A phenylalanine on one helix of the target, a MarR family protein from Roseobacteraceae, stood at the center of the binding site, with side chains from a small three-helix binder gathered around its ring. Every structure and effect described here came from computation, and none from experiment.

Target sequence: MANQTSTGISTTRAQKAVLVQLESQGNRITTLALRLGISKQATSKLVQDLEGKKLVTRVPDPDDSRASLIQFTDAGKAVVETTVLYFEGLELKLGAQIGREDLNLVKAKLKQVANIMDPHGF

Starting binder: PSLSSILSAIRRSASLVRRLERRDRTRREQRAAAYLFALDALERGEPLIAIVQVLVINISFDD

This is the structural model for those sequences.
């Protein structure tokens, strides 16, 4: 099975949700909380946990030095890159096993199911 | 995995991709962020769920 990380760093689902929202310029905790739909306090705790794992850090906001932006560390970027490489290869391997046409049919049907299951109809 | 869990994974992945449609991210950055979502299922030992999530994610970014 995939090597989850060669570093052994593990994150919870809630912590991953924070990482999902981080942009290259960094984000304020208030912005992350809004995007996640949870309190600023809950977001701050998740960020503190991720800081303790050395996956994110705080830097001064260039637009207001009294505020901080949360951004990936080099270790955090490496976790993301490893994850991307693994999953980019996964679809190719699946296509090699079941055939590209059959995989494309599975994807077309999954798209139909996704449209049904997402109540916003997008 | 149960049918219910598979359908929930599809719904969550589709909803996530829609929320990641921000103009200040490249397509590669959006896909990378979405893959972190699928990583959770893989870490829980649910590879079928992870595969389903990855396929739904890729549908959105292959177009």
């Amino acid at each position: 099975m995939a090597n989850q990380t060669s570093t052994g760093i593990s994150t919870t689902r809630a912590q991953k949700a924070v990482l999902v929202q981080l942009e290259s310029q960094g984000n304020r905790i208030t912005t992350l909380a809004l995007r996640l739909g949870i309190s600023k306090q809950a977001t701050s705790k998740l960020v503190q946990d991720l800081e303790g794992k050395k996956l994110v850090t705080r830097v001064p906001d260039p637009d207001d030095s009294r505020a901080s932006l949360i951004q990936f560390t080099d270790a955090g970027k490496a976790v993301v890159e490893t994850t991307v490489l693994y999953f980019e290869g996964l679809e190719l391997k699946l296509g090699a096993q079941i055939g590209r046409e059959d995989l494309n049919l599975v994807k077309a049907k999954l798209k139909q199911v996704a449209n049904i299951m997402d109540p916003h109809g997008f | 995995p149960s049918l219910s869990s598979i359908l929930s994974a599809i719904r969550r992945s589709a909803s996530l991709v829609r929320r990641l449609e921000r103009r200040d991210r490249t397509r590669r950055e959006q896909r990378a962020a979405a893959y972190l979502f699928a990583l959770d299922a893989l870490e829980r030992g649910e590879p079928l769920i992870a595969i389903v999530q990855v396929l739904v994610i890729n549908i959105s970014f292959d177009d």

That central residue, target Phe87, met the binder's second and third helices. The second also faced the target's basic Arg13 and Lys16, while the first and third shared target Leu110. Each variant mutated the binder and was compared with the running best, initially the starting design.

Relative to the running best, leucine 20 to phenylalanine with alanine 38 to serine was predicted to disfavor complex formation. Phe20 still lay against target Val20, and Ser38 against target Phe87, where a hydroxyl may have suited the ring poorly. The binder's Arg25 also lost hydrogen bonds to the target backbone at Gln21 and Leu22.

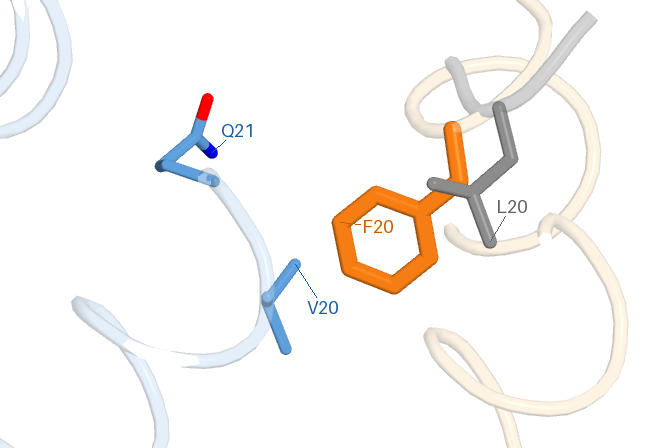
Leucine 20 to phenylalanine near target Val20 and Gln21, with the old side chain gray, the new orange and target residues blue. Dashes in these pictures mark polar contacts in a single prediction; the text counts only contacts that most of the models share.

Arginine 11 to tyrosine with glutamate 21 to lysine was an affinity-enhancing change in the model, and became the running best. On the first helix, Tyr11 kept arginine's contact with target Met117 and added Asp118. Position 21 made no steady contact before or after, though its charge reversal might have acted indirectly. Neither mutation could be credited alone.

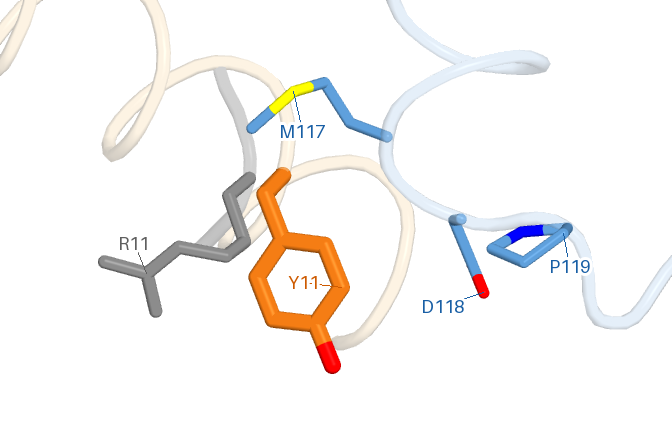
Arginine 11 to tyrosine beside target Met117, Asp118 and Pro119.

Carrying leucine 36 to lysine and glutamate 43 to tryptophan, the binder was predicted to be weaker. Leu36 had nestled among target Leu19, Val20, Val80 and Thr83. Lysine gained backbone hydrogen bonds but brought a charge into this largely nonpolar patch. Trp43 rested on target Lys16 without replacing glutamate's salt bridge.

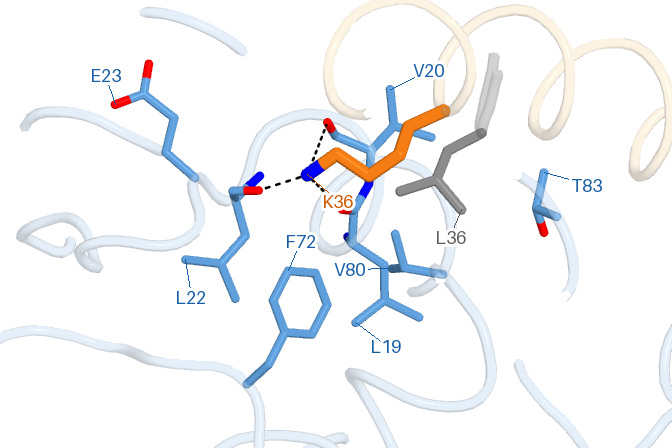
Leucine 36 to lysine among target Leu19, Val20, Val80 and Thr83.

With leucine 20 to phenylalanine and aspartate 40 to asparagine, the modelled grip was much looser. Phe20 made fuller contact with target Val20, but neutral Asn40 lost aspartate's salt bridges to target Arg13 and Lys16. Since Phe20 had already appeared in a milder setback, the missing charge was the likelier cause.

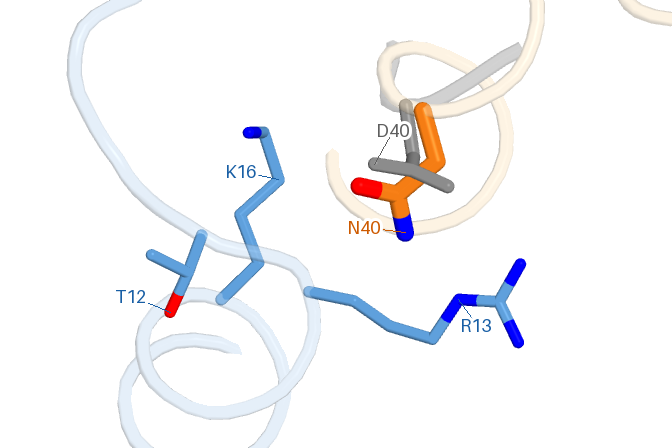
Aspartate 40 to asparagine near target Arg13 and Lys16.

Leucine 20 to methionine with isoleucine 59 to phenylalanine seemed, by computation, to disfavor the complex. Methionine only grazed target Val20, as leucine had. On the third helix, Phe59 added target Leu110 to isoleucine's contacts with Lys107 and Lys111, while binder Leu36 lost target Val80. The contacts gave no clear explanation.

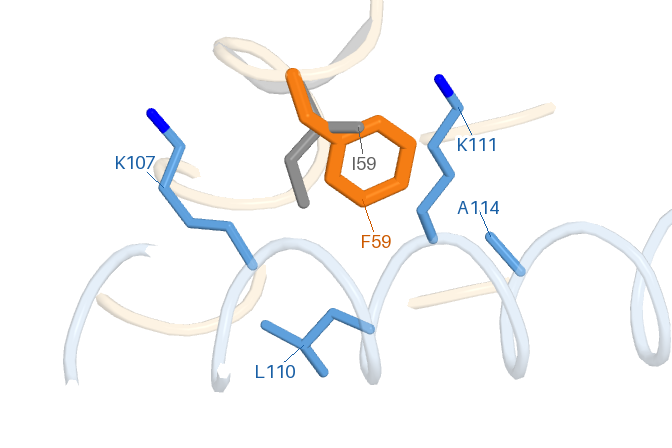
Isoleucine 59 to phenylalanine beside target Lys107, Leu110 and Lys111.

Tyrosine 35 to phenylalanine with phenylalanine 37 to tyrosine was computed to be affinity-neutral, so the running best stayed. Phe35 kept the packing against target Val84 and Phe87, suggesting that the hydroxyl was dispensable. Tyr37 leaned more fully on target Val20, without evident benefit.

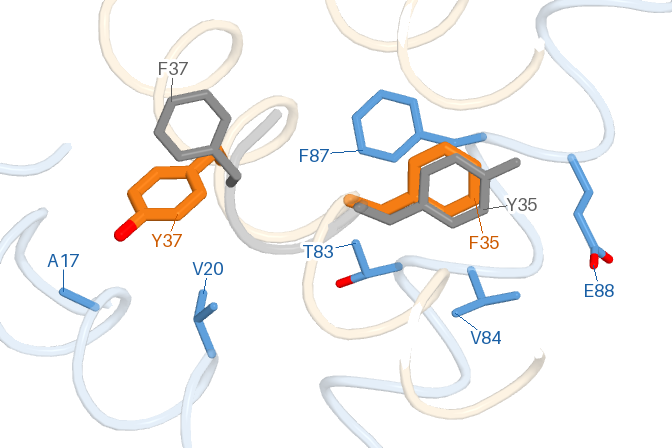
Tyrosine 35 to phenylalanine and phenylalanine 37 to tyrosine, with target Val20, Val84 and Phe87.

Carrying tyrosine 11 to glutamine and leucine 55 to isoleucine, the binder was predicted to be about as strong as the running best, and did not replace it. Gln11 retained target Met117 but not Asp118. Ile55 retained target Leu110 but not Glu91 or Leu103. Position 11 apparently did not need a ring, and position 55 tolerated another hydrophobic shape.

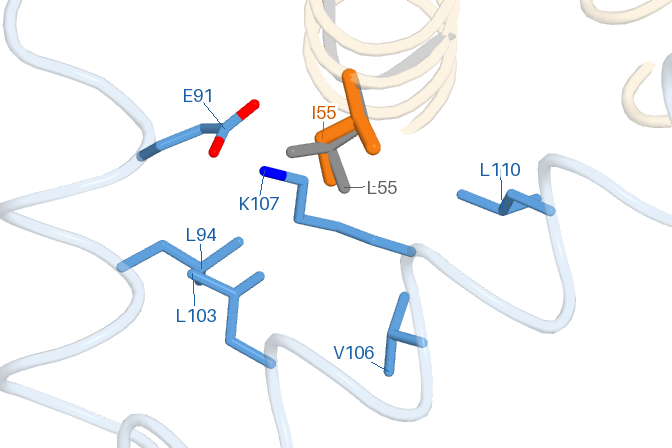
Leucine 55 to isoleucine among target Glu91, Leu103 and Leu110.

With phenylalanine 37 to tyrosine and leucine 55 to asparagine, the predicted grip was far looser. Tyr37 merely brushed target Arg13 instead of Val20, and had been tolerated earlier. That pointed to Asn55, whose polar amide hardly reached target Leu110 and abandoned leucine's other partners.

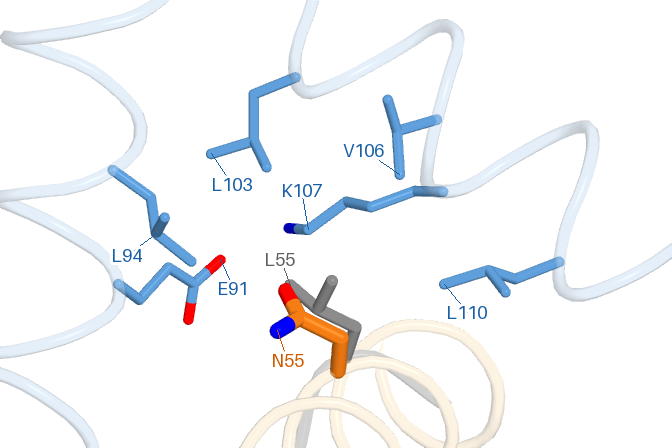
Leucine 55 to asparagine among target Glu91, Leu103 and Leu110.

Alanine 33 to leucine with tyrosine 35 to arginine was predicted to disfavor complex formation strongly. Leu33 reached beyond target Val20 to Phe72 and Val80, and binder Arg35 still lay on target Val84 and Phe87. Crowding at position 33, or a charge replacing the ring at 35, may have outweighed the extra contact.

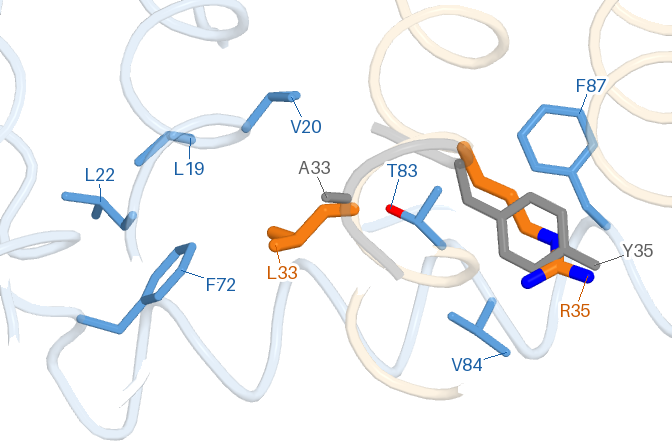
Alanine 33 to leucine and tyrosine 35 to arginine, with target Val20, Phe72, Val84 and Phe87.

Arginine 25 to glycine with tyrosine 35 to proline was a sharply affinity-reducing change in the model. In the binder's loop, glycine gave up arginine's hydrogen bonds to the target backbone at Val20 and Leu22. Pro35 touched target Thr83 as well as Val84 and Phe87, but proline lacks the backbone hydrogen a helix relies on and may have strained the second helix.

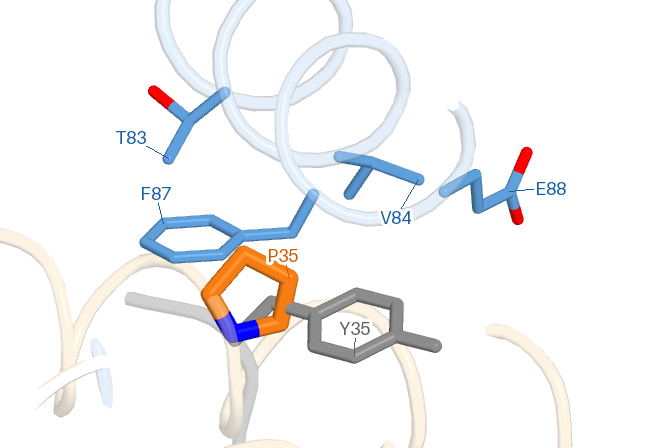
Tyrosine 35 to proline against target Thr83, Val84 and Phe87.

Carrying tyrosine 11 to arginine and isoleucine 59 to valine, the binder was predicted to be stronger, and became the running best. The restored Arg11 touched only target Met117, and the smaller Val59 kept target Lys107 and Lys111. Binder Leu55 gained target Leu94 and Lys107, and binder Ser15 gained a backbone hydrogen bond with target Asp118, so the helices may have seated better.

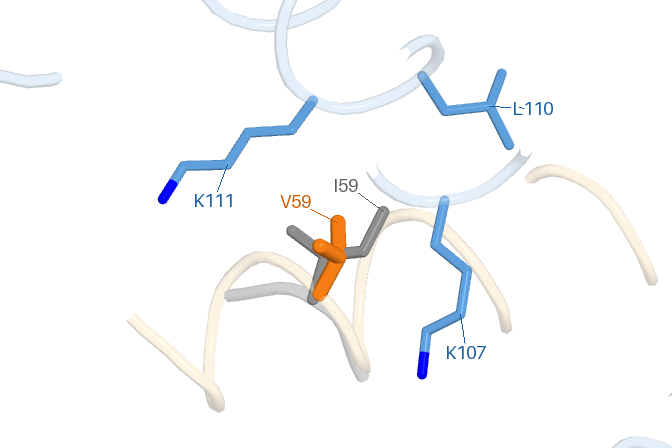
Isoleucine 59 to valine beside target Lys107, Leu110 and Lys111.

With asparagine 58 to arginine and valine 59 to tryptophan, the computed grip was much looser. Arg58 turned a hydrogen bond with target Glu91 into a salt bridge, but approached the like-charged target Lys107. Trp59 found only valine's partners, and binder Leu55 lost target Glu91 and Leu94. Repulsion or bulk may have displaced the third helix.

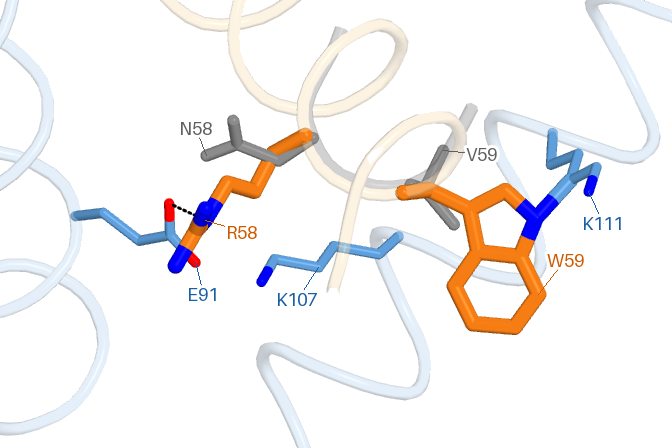
Asparagine 58 to arginine and valine 59 to tryptophan, with target Glu91, Lys107 and Lys111.

Alanine 32 to valine with aspartate 40 to lysine seemed, in the model, to disfavor the complex heavily. Val32 firmed up a faint contact with target Val80. Lys40, however, forfeited the salt bridges to target Arg13 and Lys16 and set a positive charge beside Arg13. As with asparagine, losing the acid appeared costly.

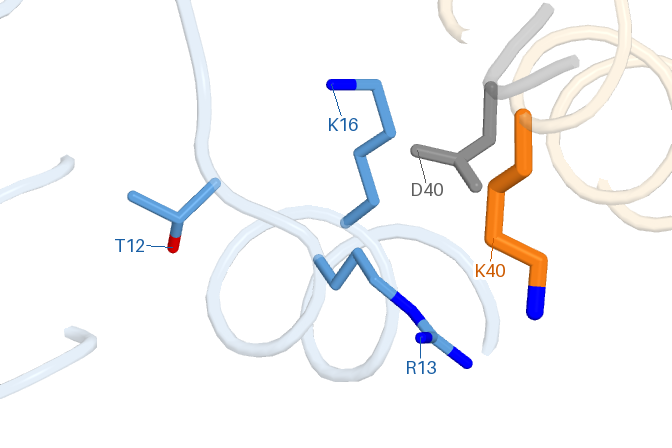
Aspartate 40 to lysine near target Arg13 and Lys16.

Tyrosine 35 to proline with leucine 42 to alanine was predicted to be affinity-reducing. Pro35 again touched target Thr83, Val84 and Phe87, with the same risk to the helix. Leu42 had covered target Tyr86 and Phe87, whereas alanine lost the first and scarcely reached the second, probably leaving these rings underpacked.

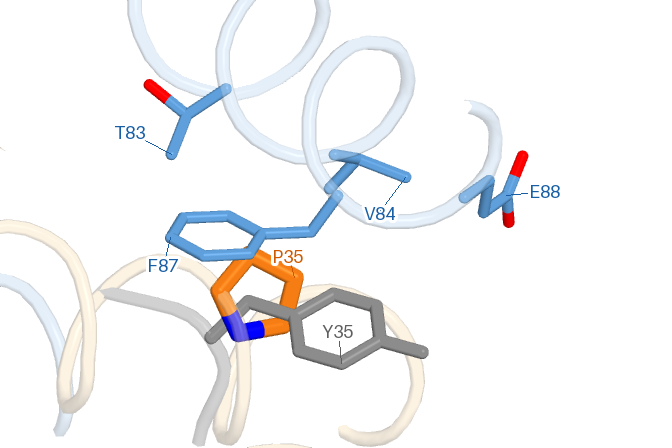
Tyrosine 35 to proline beside target Thr83, Val84 and Phe87.

Carrying serine 15 to asparagine and isoleucine 51 to serine, the binder was computed to be about as strong as before, and the running best stayed. Asn15, like serine, hydrogen-bonded with target Asp118. Ile51 had only skimmed target Leu90 and Leu94, so serine presumably had little packing to lose.

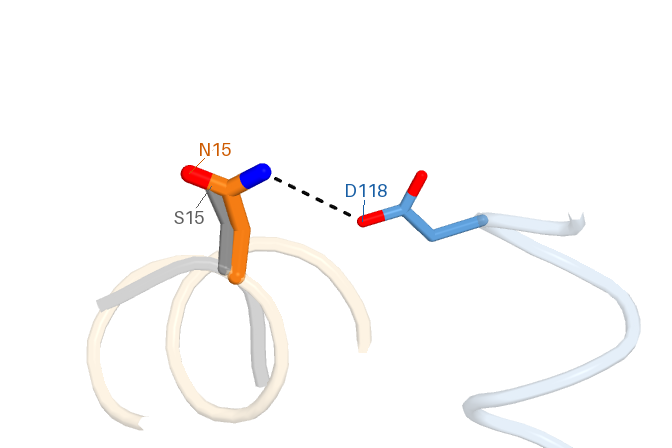
Serine 15 to asparagine beside target Asp118.

With isoleucine 10 to phenylalanine and arginine 23 to asparagine, the predicted grip was looser. Phe10 kept target Leu110 and Val113 but lost Ala114, perhaps fitting less snugly. In the loop, the shorter Asn23 lost arginine's hydrogen bond to target Gln21 and its packing on target Glu23 and Arg35.

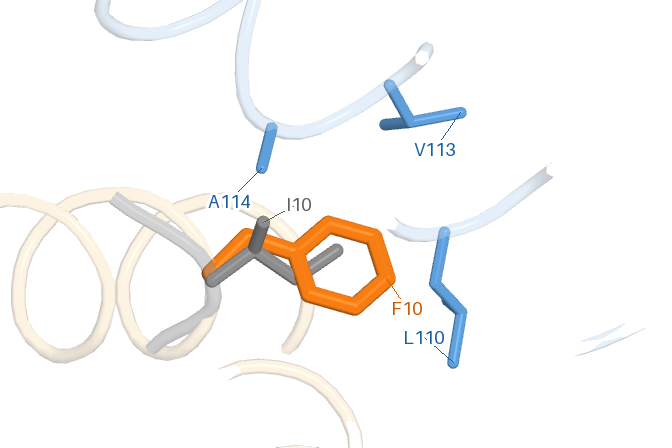
Isoleucine 10 to phenylalanine against target Leu110, Val113 and Ala114.

Arginine 23 to tyrosine with alanine 38 to valine was predicted to disfavor complex formation. Tyr23 still hydrogen-bonded to target Gln21 but lost Glu23 and Arg35, and relief from the like charge of that arginine brought no net gain. Val38 stayed on target Phe87, where its branched side chain may have been cramped.

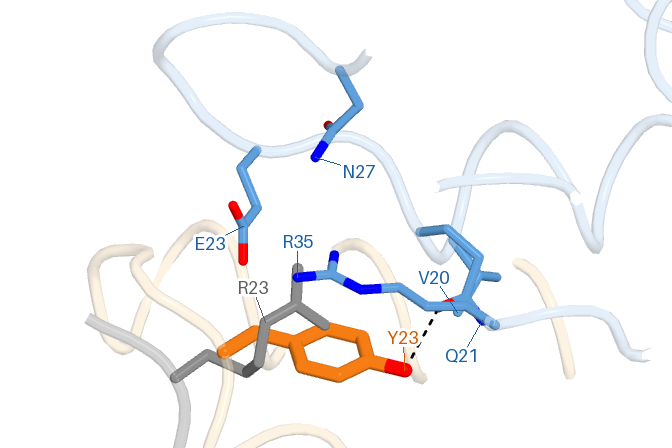
Arginine 23 to tyrosine near target Gln21, Glu23 and Arg35.

The best design overall carried glutamate 21 to lysine and isoleucine 59 to valine, with position 11 back at arginine. It was predicted to bind far better than the start, with a confidently modelled interface, although neither mutation was tried alone.

Final binder: PSLSSILSAIRRSASLVRRLKRRDRTRREQRAAAYLFALDALERGEPLIAIVQVLVINVSFDD

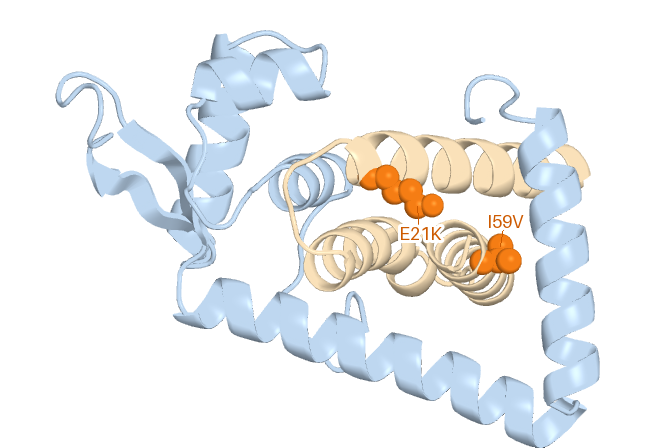
The final complex, target pale blue and binder pale orange, with side chains that differ from the start as orange spheres.

Because mutations came in pairs, preferences at single positions remained inferences. For this target, the predictions favored a nonpolar binder face around target Phe87, with an aromatic ring at position 35, alanine at 38 and leucines at 39 and 42. They favored leucine at 36 against target Val80 and Thr83, and isoleucine at 10 with leucine or isoleucine at 55 against target Leu110. Around this core, they favored acids at binder positions 40 and 43 facing the basic patch of target Arg13 and Lys16, loop arginines at 23 and 25 for hydrogen bonding, and a compact residue at 59. Positions 11, 15, 37 and 51 appeared more forgiving. The predictions argued against losing the acid at 40, polar or charged groups in the hydrophobic patches, proline at 35 and bulky rings at 10, 20 or 59.